User: The target is ribosomal RNA small subunit methyltransferase A from the Parcubacteria group.

Target sequence: MLNKQNKYLGQHFLKNKKILEEMARAAEISKKDIVLEVGPGTGTLTEILAPRAKKMIAIEKDRELVALLREKFRHYKNVEIVYGDILKFRTSDFEFQISQPFKIVSNLPYYITSRFLRLFLTQTEFRSKLMVLMVQKEVAERILARDGKESLLSLSVKAYAKAEIIRRVSKNLFSPPPKVDSAIIKISDISSNFFKQNKIDEKNFFEVLRAAFQKKRKMLRHSLKQFKIPQKYQNRRPEELSLEDWVKIVVK

Starting minibinder: MTKREMLRRYAYYVIVYVARMKRLSKEILEKIKSGSPLKKIREDVEKYLESEKMVIKSLKEMRKLLK

Reply: All structures and binding outcomes here are predictions from modelled complexes, not measurements.

User: What do Y12W, Y13E and E27V do in the binder's first helix?

Reply: The design scores far below the start, which remains our reference. Originally, binder Tyr12 rests against target Thr42, Leu68 and Lys72, while binder Tyr13 hydrogen-bonds to the target backbone from Gly10 to Phe13. The mutant has no reliable placement, so its contacts are unknown.

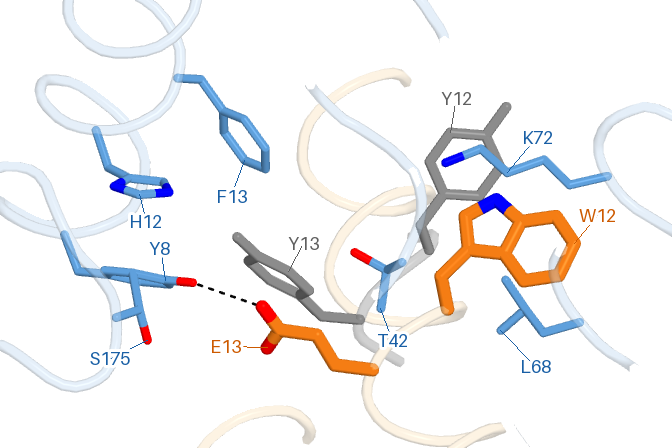
Y13E and Y12W near target Phe13 and Leu68, with old side chains gray, new ones orange and target residues blue. Each close-up shows one of several predicted models, with close polar atoms joined by dashes; only those that persist from model to model count as bonds in the text.

User: What about R9N, Y12H and R20D?

Reply: The predicted effect is negative. Binder Arg9 forms a salt bridge with target Glu47, and binder Arg20 with target Asp62 and Glu64. Aspartate could repel that acidic pair, though no dependable complex emerges.

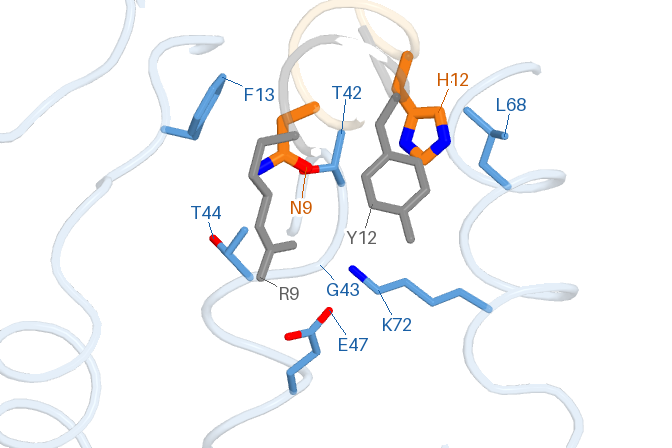
R9N and Y12H beside target Glu47 and Leu68.

User: And M1E, E5Y and Y12I?

Reply: These are predicted to weaken binding. Met1, in the binder's opening loop, lies against target Phe13 and Lys15. Glutamate may suit that packing poorly, but the placement is uncertain and no mutation is isolated.

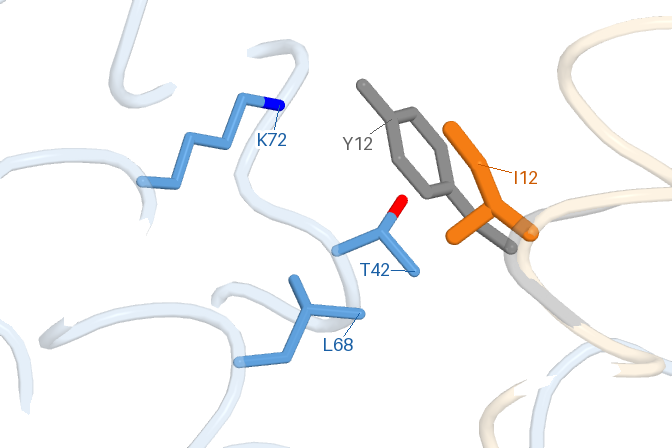
Y12I near target Thr42, Leu68 and Lys72.

User: What does R23Q do alone?

Reply: It scores far below the reference. Binder Arg23 touches target Arg63, despite their like charges, and pairs with target Glu64. Neutral glutamine cannot keep that salt bridge, which may explain why the binder no longer docks convincingly.

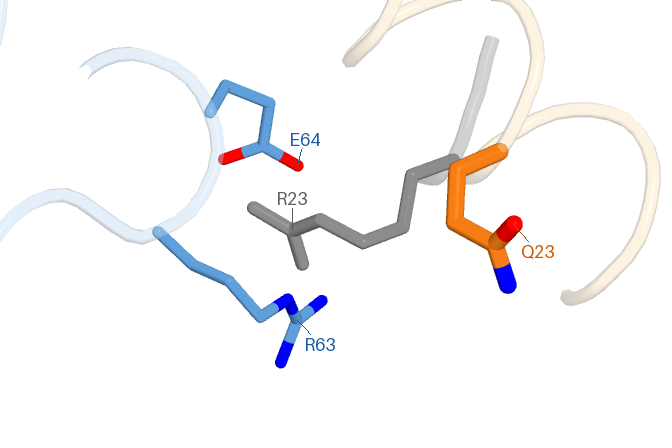
R23Q beside target Arg63 and Glu64.

User: How about Y12Q, Y13L and R20Y?

Reply: The modelled interface deteriorates sharply, leaving no trustworthy arrangement. Leucine lacks the hydroxyl of binder Tyr13, and tyrosine lacks the charge of binder Arg20, so lost polar contacts are a plausible cause.

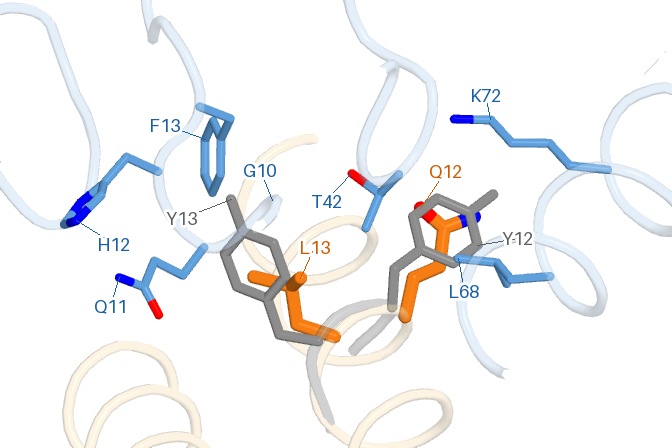
Y13L and Y12Q overlaid on the reference pose, near target Gln11, Phe13 and Leu68.

User: And R9E, Y12I and Y13E?

Reply: The predicted effect is strongly negative. The new contacts are unresolved, but R9E would put an acid near target Glu47, and Y13E removes a ring lying against target Phe13 and Thr42.

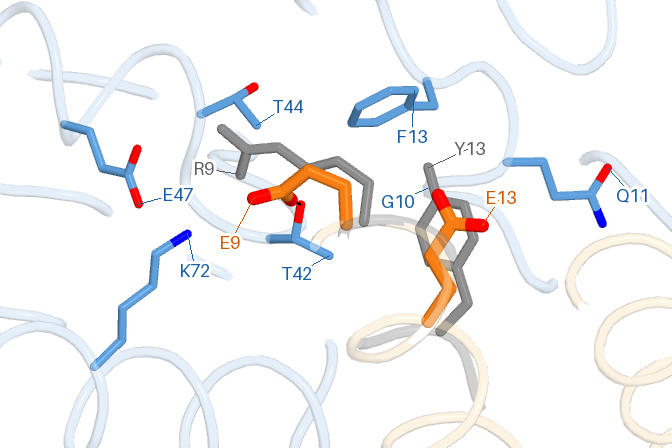
R9E and Y13E near target Phe13, Thr42 and Glu47.

User: What happens with M6R, Y10E and R23Y?

Reply: This design scores below the reference and cannot be placed reliably. Binder Met6 and Tyr10 both contact target Phe13, where charged replacements probably fit poorly. The arginine bridging to target Glu64 also goes.

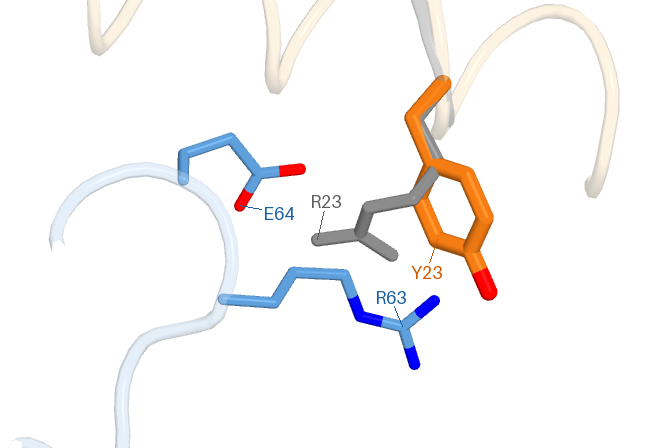
R23Y overlaid on the reference pose, beside target Arg63 and Glu64.

User: What about K47E, E50Q and K53E in the second helix?

Reply: They are predicted to strengthen binding, and this becomes the reference. Binder Glu50 hydrogen-bonds to target Tyr8, whereas its replacement leans on target Lys7. Binder positions 47 and 53 make no lasting contact before or after. A more negative helix may suit that lysine, but the contacts do not settle the cause.

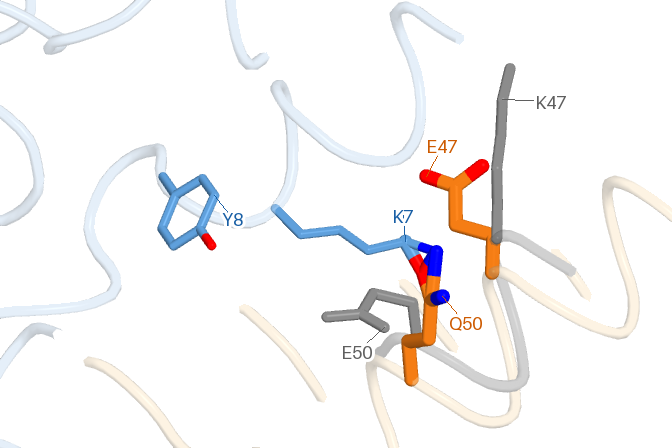
E50Q and K47E near target Lys7 and Tyr8.

User: And R9Q, Y10L and Y12L?

Reply: Predicted binding is essentially unchanged, so the reference stays. Binder Gln9 trades the salt bridge to target Glu47 for a hydrogen bond to target Thr42. Binder Leu10 keeps target Phe13 and reaches Pro176 but loses the bond to Ser175, while binder Leu12 retains only target Leu68. Gains and losses may cancel.

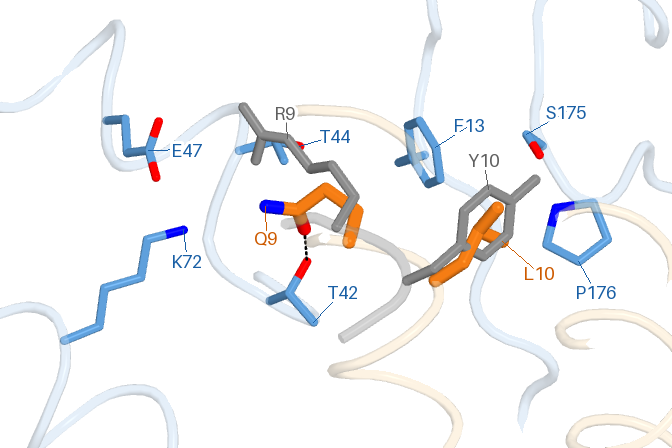
R9Q and Y10L near target Phe13, Thr42 and Pro176.

User: What does Y12E do alone?

Reply: The modelled interface improves, and the mutation is kept. Binder Glu12 still touches target Thr42 and Leu68, and turns the packing against target Lys72 into a salt bridge. Binder Arg8 also gains a bridge to target Glu47. These pairings apparently outweigh the new like-charge neighbours: target Glu47 for binder Glu12, and target Lys72 for binder Arg8.

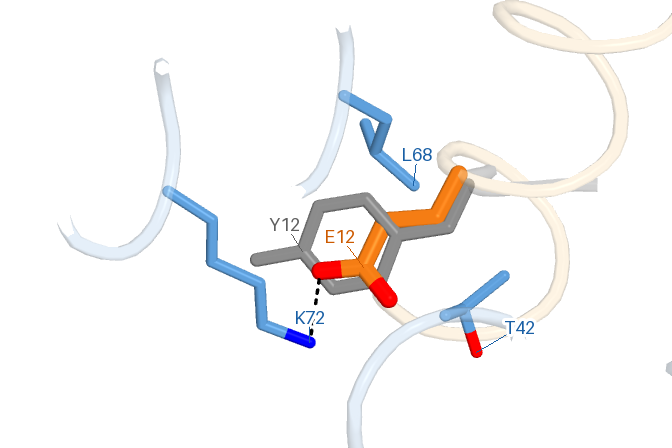
Y12E among target Thr42, Leu68 and Lys72.

User: How about R9Q, S51N and K57R?

Reply: The design scores above the reference and replaces it. Binder Gln9 again bonds to target Thr42, giving up the bridge to target Glu47 but removing a positive charge near target Lys72. At two previously unengaged second-helix positions, Asn51 meets target Tyr8 and Arg57 meets target Leu9. Binder Glu47 now engages target Lys7 and Tyr8. The wider footprint may help, though no single mutation can take credit.

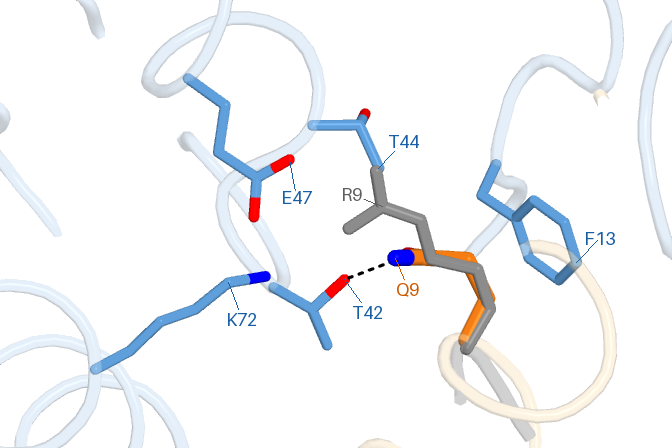
R9Q near target Phe13, Thr42 and Thr44.

User: What follows from R20E, E47R and M54A?

Reply: Binding is predicted to weaken greatly, with no credible docking. The charge reversals would set binder Glu20 against target Asp62 and Glu64, and binder Arg47 against target Lys7. Alanine also removes most of the side chain contacting target Asn6, Tyr8 and Leu9.

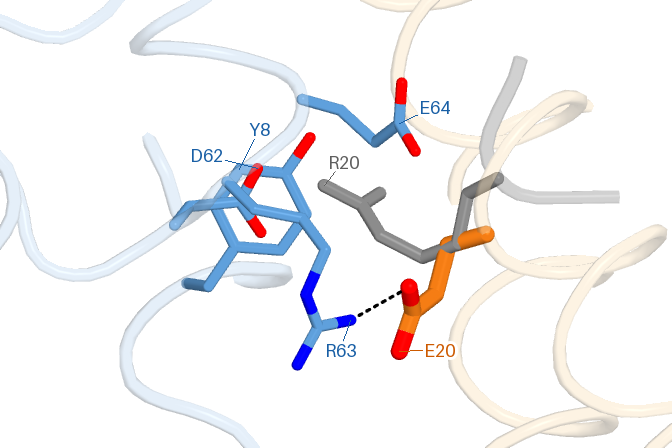
R20E near target Tyr8, Asp62 and Glu64.

User: And Y13M, A19Y and M54L?

Reply: The modelled interface deteriorates. Binder Met13 keeps target Phe13 but loses Gln11 and Thr42, and binder Leu54 lets go of target Asn6, Tyr8 and Leu9. Binder Tyr19 meets target Glu64 more fully than alanine does, apparently without compensating.

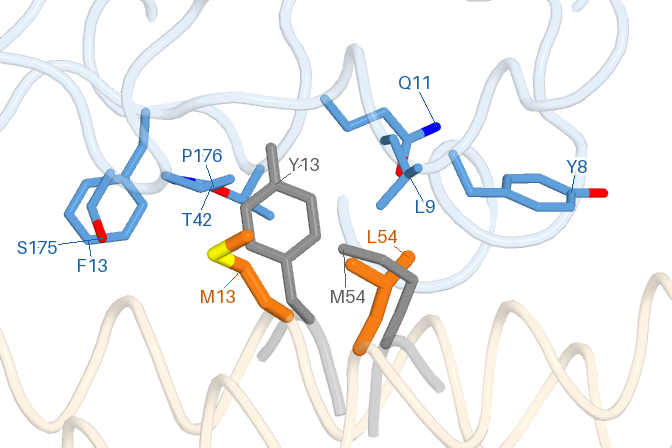
Y13M and M54L near target Tyr8, Leu9 and Phe13.

User: What about Y10H, R23Q and N51V?

Reply: Together they score far below the reference. Binder His10 preserves contact with target Phe13 and Ser175, and binder Val51 with target Tyr8. Binder Gln23, however, disengages from target Arg63 and Glu64. Given its earlier effect alone, R23Q is the likeliest cause.

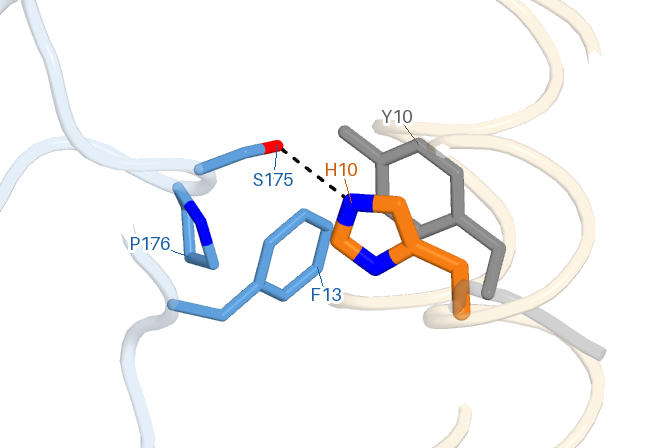
Y10H beside target Phe13, Ser175 and Pro176.

User: And Y10W, V16W and E53N?

Reply: The predicted effect is strongly negative, and the binder's position becomes uncertain. Binder Val16 nestles among target Glu64, Leu65 and Leu68, where tryptophan may be too large. Hydrogen bonds from binder Tyr10 to target Ser175 and binder Glu53 to target Asn6 are also at risk.

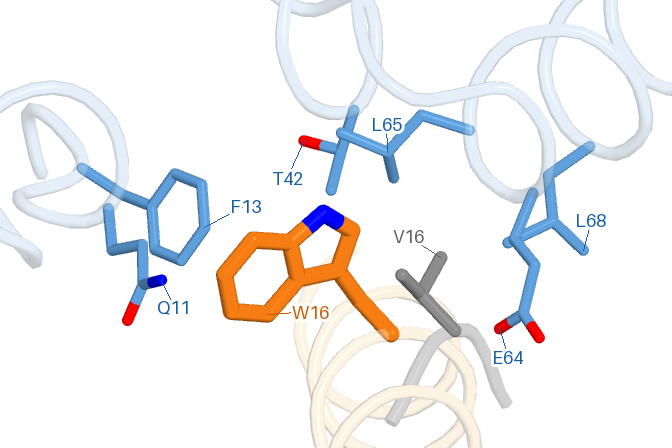
V16W near target Glu64, Leu65 and Leu68.

User: What do E12S, V16I and E47D do?

Reply: They are predicted to weaken binding substantially. Binder Ile16 and Asp47 keep their predecessors' contacts, but binder Ser12 only grazes target Thr42 and Leu68 and loses the bridge to Lys72. Binder Arg8 also parts from target Glu47. This points toward E12S without isolating it.

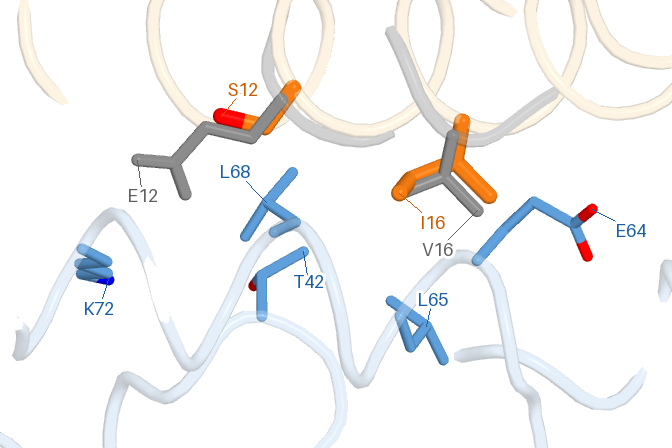
V16I and E12S near target Leu65, Leu68 and Lys72.

User: Which design is best overall?

Reply: The one carrying R9Q, Y12E, K47E, E50Q, S51N, K53E and K57R. It scores far above the start, with a confidently modelled interface.

Final sequence: MTKREMLRQYAEYVIVYVARMKRLSKEILEKIKSGSPLKKIREDVEEYLQNEEMVIRSLKEMRKLLK

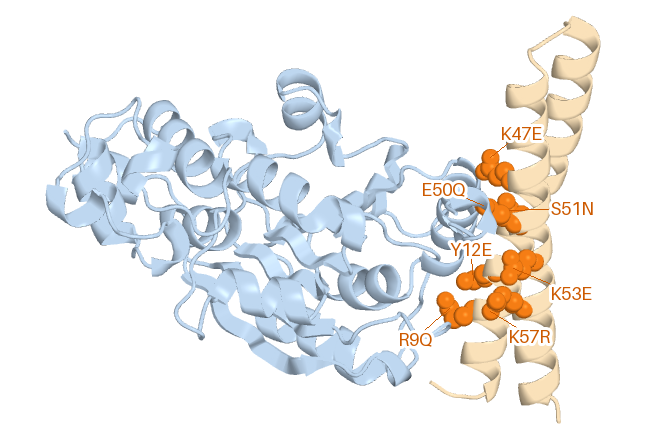
The final complex, with the target pale blue, the binder pale orange and mutated side chains as orange spheres.

User: What does this target want from a binder?

Reply: The predictions favor a first helix that matches local charges: binder Arg20 and Arg23 at the acidic patch around target Glu64, and binder Glu12 beside target Lys72. Positions 12 and 23 have the clearest support, from single mutations.

Grouped mutations suggest keeping binder Tyr13 against target Gln11, Phe13 and Thr42, and a compact hydrophobic residue like binder Val16 against target Leu65 and Leu68. Uncharged binder Met1, Gln9 and Tyr10 also surround target Phe13. Along the second helix, the favored design covers target Gln5 to Leu9 with acidic Glu47 and Glu53, polar Gln50 and Asn51, and long Met54 and Arg57 side chains.

The predictions argue against removing the charge at binder position 23 and, more tentatively, against acids at 20, serine at 12, great bulk at 16, a positive charge at 47, or replacing Tyr13 or Met54.